Side-chain replacements in a minibinder against a bacterial SET domain

The target was a bacterial SET domain-containing protein, possibly a single domain of a longer chain. The site was a largely hydrophobic surface edged with polar groups, faced mainly by the second and third helices of an 84-residue minibinder. Every structure and binding outcome described here was computed, and none was measured.

Target sequence: MLVVKTKIKEINGKGIGLIADQEIKKGQPTWVFNSVIDIKVNKKDIPKFAKEFFETYAVDIGKDYVYLNIDNARFKNHSNNPNTKSLGLYKDNIATRDIHVGEEITIDYNEIDVNGVDFNTEN

Starting binder: SEEDREIIEKFIEDNEIMADVFREAYEFAKETGLLEFFFARLGLFLREQYGFTEEQEEIFFEELGMDAEEFLRAWRKYLAEKNQ

The starting binder served as the initial baseline, the best design so far, from which each mutant was made and against which it was judged.

The mutant p.Phe22Tyr + p.Arg41Gln + p.Leu42Ile was predicted to bind much more weakly. Binder Phe22 and Leu42 had rested on the target loop around Val36, while Arg41 hydrogen-bonded to the backbone of target Ser35. The shorter glutamine may have missed that bond, but no reliable complex emerged to show it.

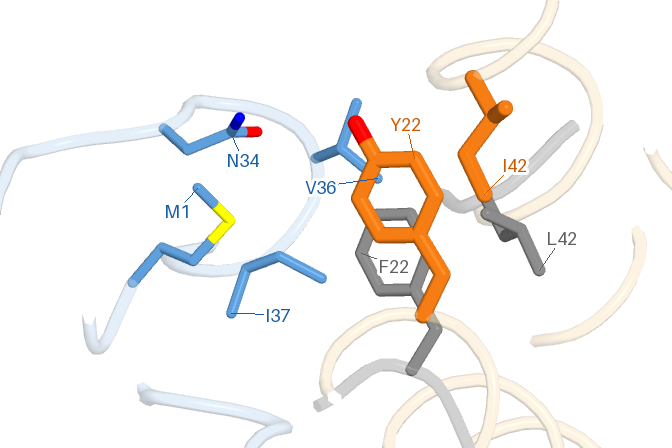
The replacements p.Phe22Tyr and p.Leu42Ile beside target Asn34, Val36 and Ile37, with old side chains gray, new ones orange and target residues blue. These views use one predicted model apiece and draw its polar contacts as dashes; some don't hold up in repeat predictions, and the text doesn't count them.

With p.Ile17Leu + p.Leu42Glu + p.Tyr78Phe, predicted binding was much weaker, and the binder's position became uncertain. Binder Ile17 had covered target Val3 to Lys5, and Tyr78 had touched target Pro47. Of these replacements, the most drastic put a charge against target Val36, where shedding water would probably be costly.

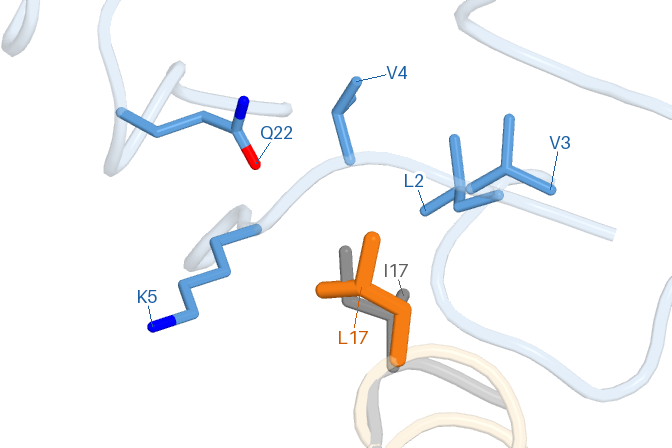
The replacement p.Ile17Leu, overlaid on the baseline pose, near target Val3, Val4 and Lys5.

The single replacement p.Phe28Gln was predicted to weaken binding. The binder's ring had lain against target Phe53, Ile70 and Arg74. A flexible amide presumably made a poor substitute, although the model could not place the mutant with confidence.

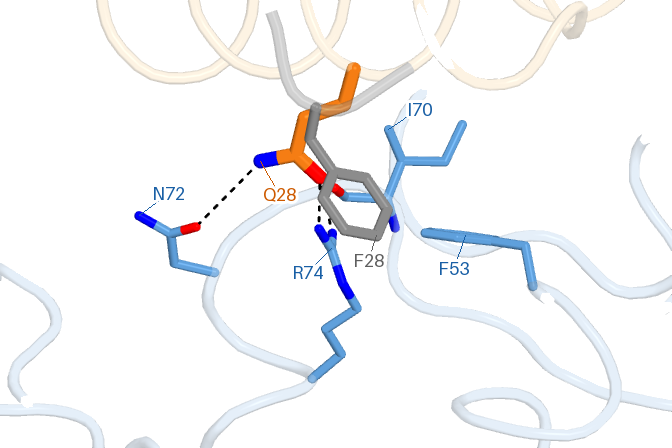
The replacement p.Phe28Gln near target Phe53, Ile70 and Arg74.

By the model, p.Phe22Asp + p.Ala25Glu + p.Glu36Lys was far less likely to bind, and it had no dependable pose. Acids replaced binder side chains that had touched target Val36, Ile37 and Ile70, plausibly forcing charge onto a nonpolar surface. The charge reversal beside target Phe49 could not be judged separately.

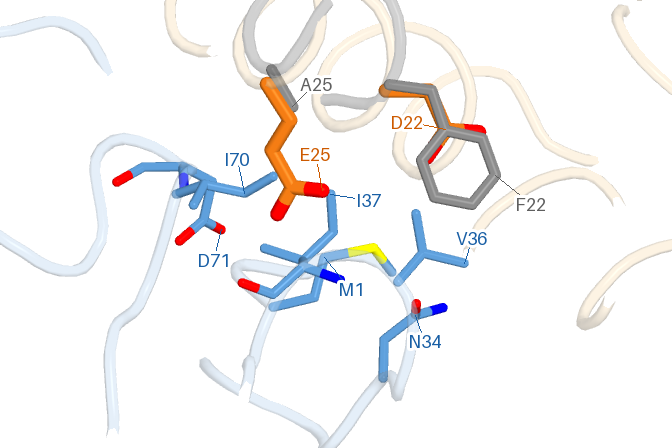
The replacements p.Phe22Asp and p.Ala25Glu, overlaid on the baseline pose, near target Val36, Ile37 and Ile70.

The mutant p.Phe37Leu + p.Phe38Val + p.Phe45Met left predicted binding about the same. As the binder shifted, its Leu37 met target Ile39 in place of the patch around Val41 and Phe54, and its Val38 only grazed target Ile70. Binder Met45 kept target Val36 and added Met1 and Ile37, so gains may have offset losses.

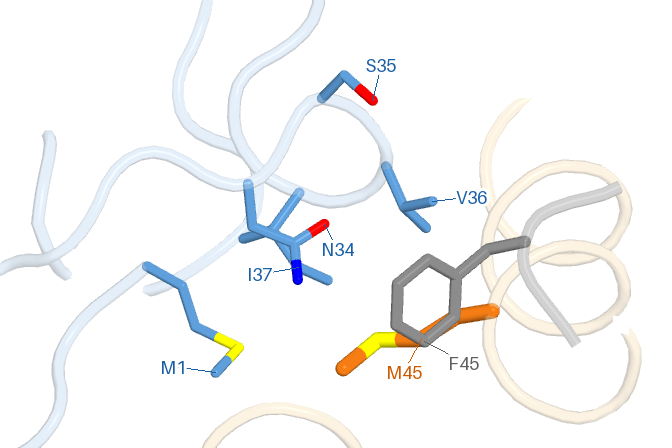
The replacement p.Phe45Met near target Met1, Val36 and Ile37.

Predicted binding was much weaker for p.Glu24Ala + p.Phe28Leu + p.Phe45Tyr. Binder Glu24 had only brushed target Asn72, and Phe45 had lain on target Val36. Losing the broad ring at binder position 28 may again have mattered, but the complex was too uncertain to tell.

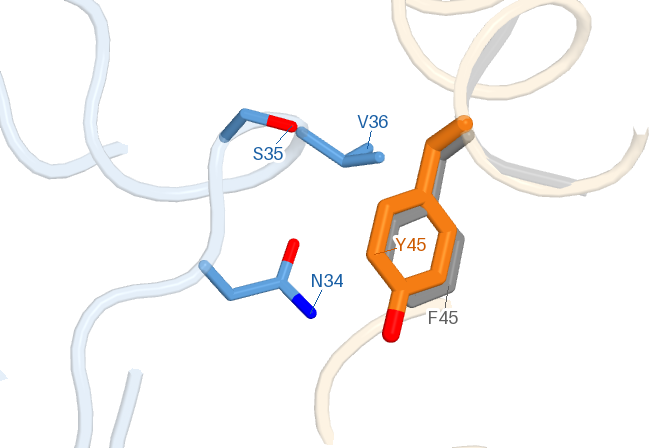
The replacement p.Phe45Tyr, overlaid on the baseline pose, near target Ser35 and Val36.

The combination p.Phe28Thr + p.Leu34Phe + p.Phe37Arg + p.Phe45Tyr was predicted to strengthen binding greatly and became the baseline. In a shifted pose, binder Thr28 still touched target Phe53 and Ile70, and now hydrogen-bonded to target Arg74 and the Ile70 backbone. Binder Phe34 took over target Val41 and Pro47 from the old Phe37 while keeping Phe54, and the new Arg37 bonded to the backbone of target Lys40. Binder Tyr45 stayed on target Val36, and Glu24 gained a hydrogen bond to target Asn72.

No replacement could be credited alone. Still, a ring at binder position 28 was evidently dispensable in this setting, perhaps because threonine offered both a methyl group for packing and a well-placed hydroxyl.

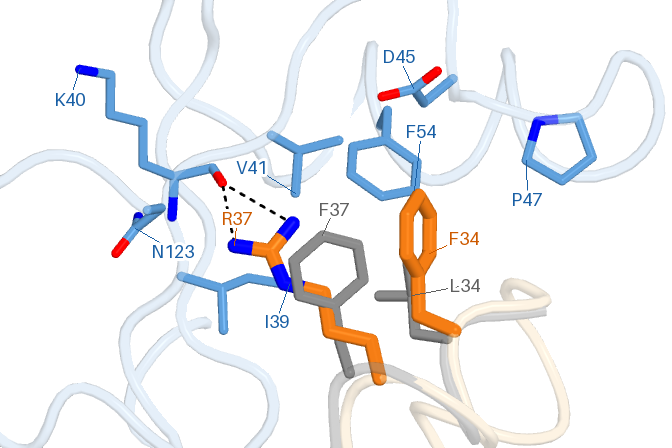
The replacements p.Leu34Phe and p.Phe37Arg near target Lys40, Val41, Pro47 and Phe54, with the old binder overlaid on the new pose.

The mutant p.Tyr45Ile was less likely to bind, by the model. Isoleucine still reached target Val36, but binder Leu42 lost that contact and Arg37 lost its backbone bond. A short, branched side chain may have supported the surrounding packing less well than a ring.

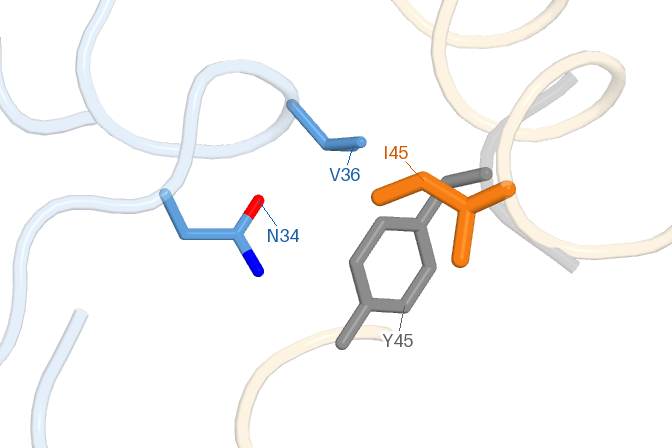
The replacement p.Tyr45Ile near target Asn34 and Val36.

For p.Ala25Gly, predicted binding was stronger, and the replacement was carried forward. The alanine had pressed on target Ile70, whereas glycine only skimmed Ile37 and Ile70. Binder Glu24 gained a bond to the backbone of target Asn72, though it neared the like-charged target Asp71 and binder Arg37 lost its backbone bond. Glycine usually destabilizes helices, but removing the methyl may have let this one settle closer.

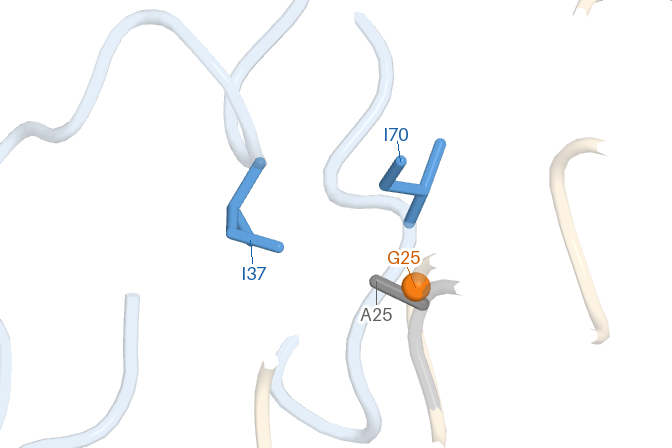
The replacement p.Ala25Gly near target Ile37 and Ile70.

Introducing p.Ile17Val + p.Phe22Ile + p.Glu24Ile + p.Leu42Tyr was predicted to weaken binding sharply, leaving no trustworthy pose. The binder side chains facing target Val3 and Ile37 shrank, another beside target Val36 grew, and isoleucine could not reproduce the hydrogen bonds to target Asn72. Any of these could have contributed.

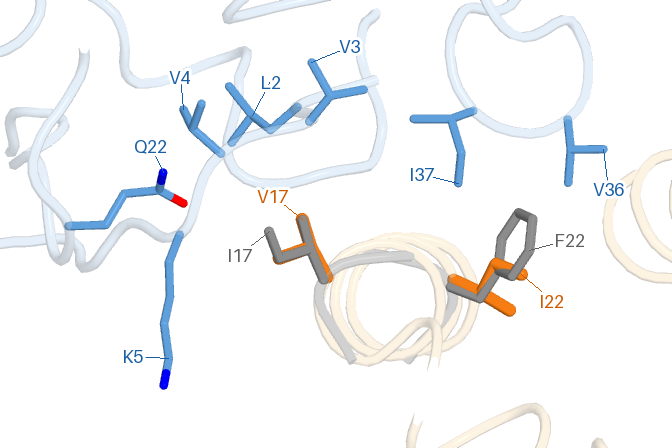
The replacements p.Ile17Val and p.Phe22Ile, overlaid on the baseline pose, near target Val3, Lys5, Val36 and Ile37.

Predicted binding was essentially unchanged by p.Val21Ser, which was not retained. Serine gave up target Leu2, kept Met1 and Ile37, and hydrogen-bonded to target Asp71. The polar gain seemed to balance the lost packing.

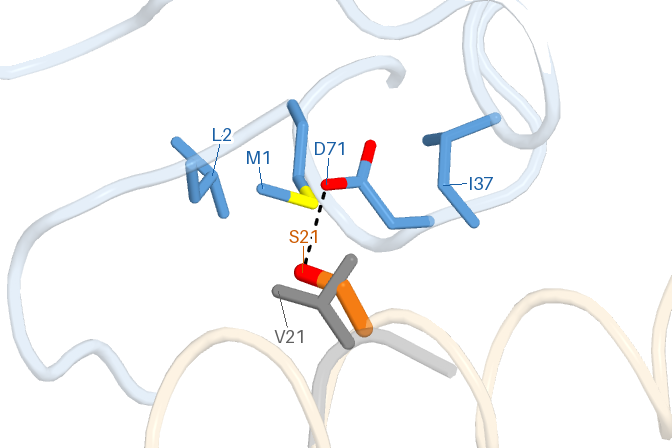
The replacement p.Val21Ser near target Met1, Leu2, Ile37 and Asp71.

The model made p.Val21Met + p.Thr28Tyr + p.Arg37Gln far less likely to bind and could not settle its placement. Larger residues may have crowded target Asp71 and Ile70, and tyrosine could hardly put its hydroxyl where threonine's had been. Binder Arg37 had been resting on target Ile39.

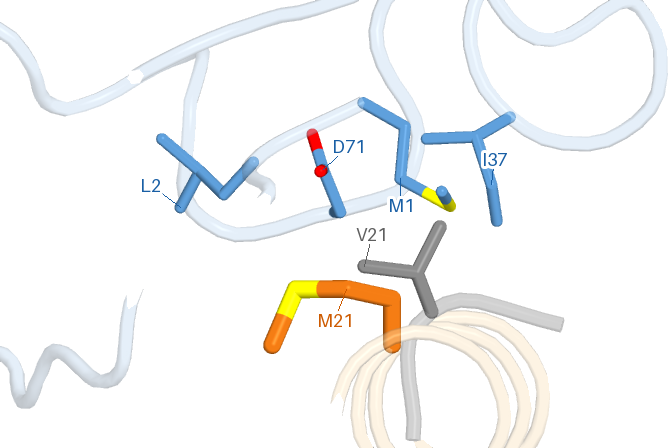
The replacement p.Val21Met near target Met1, Ile37 and Asp71.

The mutant p.Thr28Asp + p.Glu31Ile + p.Arg41Tyr had much weaker predicted binding and no reliable pose. Binder Thr28 and Glu31 had both touched target Phe53, and Arg41 had bonded to the backbones of target Ser35 and Thr121. Aspartate might have suited target Arg74, but it lacked threonine's methyl and hydroxyl, while tyrosine lacked arginine's multiple hydrogen-bond donors.

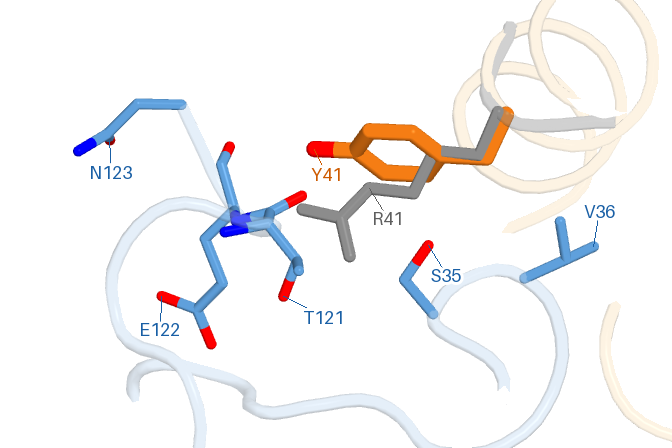
The replacement p.Arg41Tyr, overlaid on the baseline pose, near target Ser35, Val36 and Thr121.

With p.Lys10Gln, predicted binding stayed about level, and the baseline stood. Neither side chain, on the binder's first helix, made lasting contact with the target.

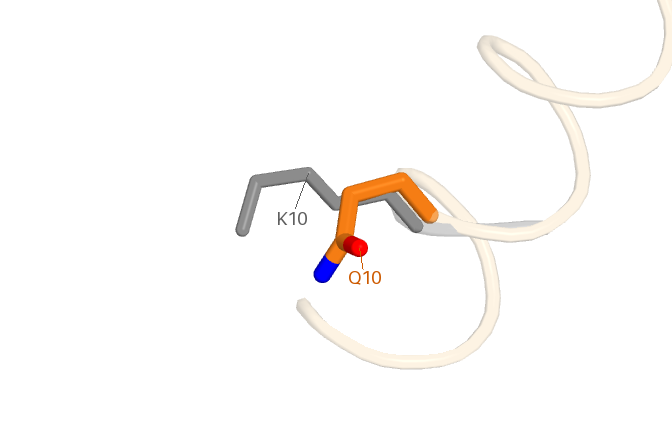
The replacement p.Lys10Gln, with no target residue near enough to draw.

On its own, p.Arg41Gly was predicted to weaken binding severely, and the complex became uncertain. Glycine could supply neither the arginine's hydrogen bonds nor its packing on target Val36, and it may also have loosened the binder's third helix. This isolated a position that earlier mutants had altered only in combination.

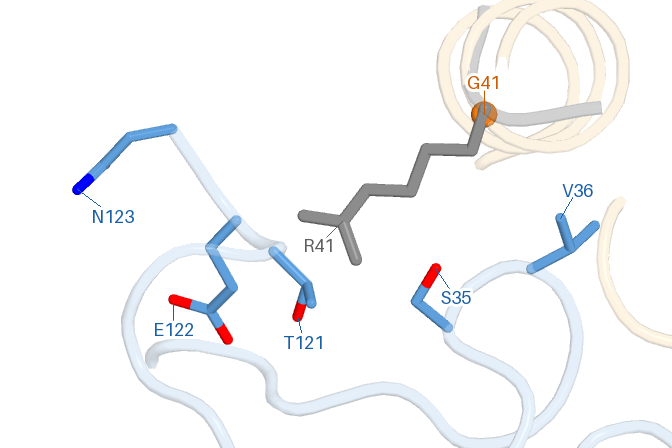
The replacement p.Arg41Gly, overlaid on the baseline pose, near target Ser35, Val36 and Thr121.

The replacement p.Thr32Ile made little difference to predicted binding and was set aside. Isoleucine kept target Phe53 and Phe54 and added Ala50, a chemically reasonable fit that brought no clear benefit alone.

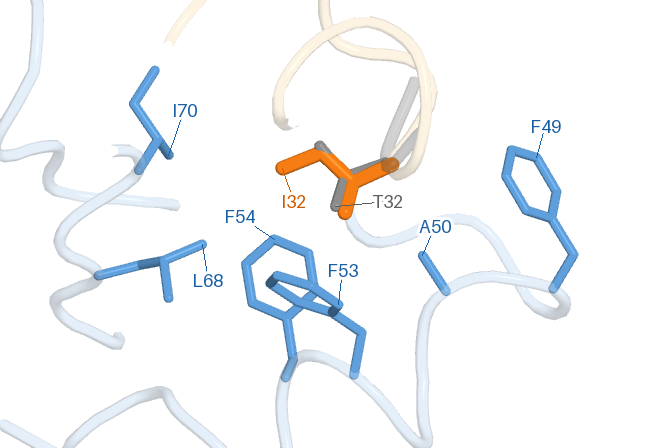
The replacement p.Thr32Ile near target Ala50, Phe53 and Phe54.

The mutant p.Val21Ser + p.Thr32Ile + p.Arg47Val was more likely to bind, by the model, and became the baseline. Binder Ser21 bonded to target Asp71, Ile32 reached target Ala50, and Arg37 regained the target Lys40 backbone. Binder position 47 made no persistent contact before or after. Because the other replacements had each been neutral alone, the gain could have come from their combination or indirectly from Val47; the contacts did not resolve this.

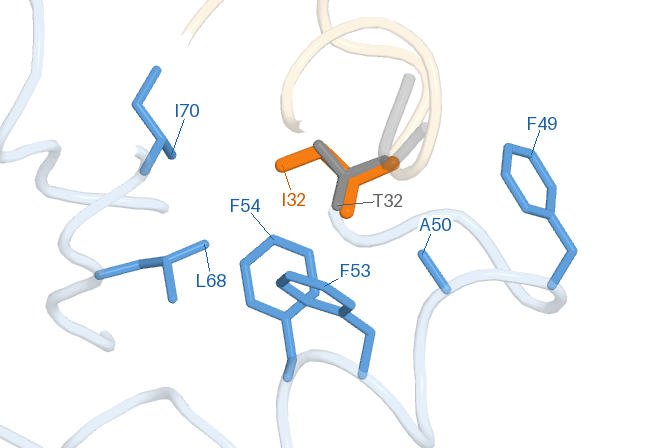
The replacement p.Thr32Ile in the combined mutant, near target Ala50, Phe53 and Phe54.

This last mutant was the best overall, with a confidently modelled interface and much stronger predicted binding than the starting binder. It carried p.Val21Ser + p.Ala25Gly + p.Phe28Thr + p.Thr32Ile + p.Leu34Phe + p.Phe37Arg + p.Phe45Tyr + p.Arg47Val.

Final binder: SEEDREIIEKFIEDNEIMADSFREGYETAKEIGFLERFFARLGLYLVEQYGFTEEQEEIFFEELGMDAEEFLRAWRKYLAEKNQ

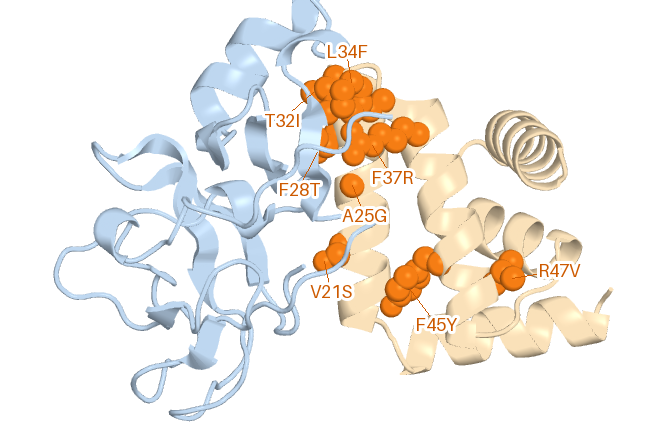
The final complex, with the target pale blue, the binder pale orange and side chains that differ from the start as orange spheres.

The predictions favored hydrophobic coverage bordered by hydrogen bonds. Binder Ile17 and Met18 covered the target's amino terminus, Phe22, Phe38, Leu42 and Tyr45 surrounded target Val36, and Ile32 and Phe34 met the patch around target Phe54. The best-supported choices, tested singly, were arginine over glycine at binder position 41, tyrosine over isoleucine at 45, and glycine over alanine at 25. Evidence from combinations favored small hydroxyl side chains at binder positions 21 and 28, facing target Asp71 and Arg74, with binder Glu24 bonding to target Asn72 and Arg37 to the target Lys40 backbone. The predictions argued against losing binder Arg41 and, less directly, against acids facing target Val36 or Ile70 and bulky residues at binder positions 21 and 28 in the final pose.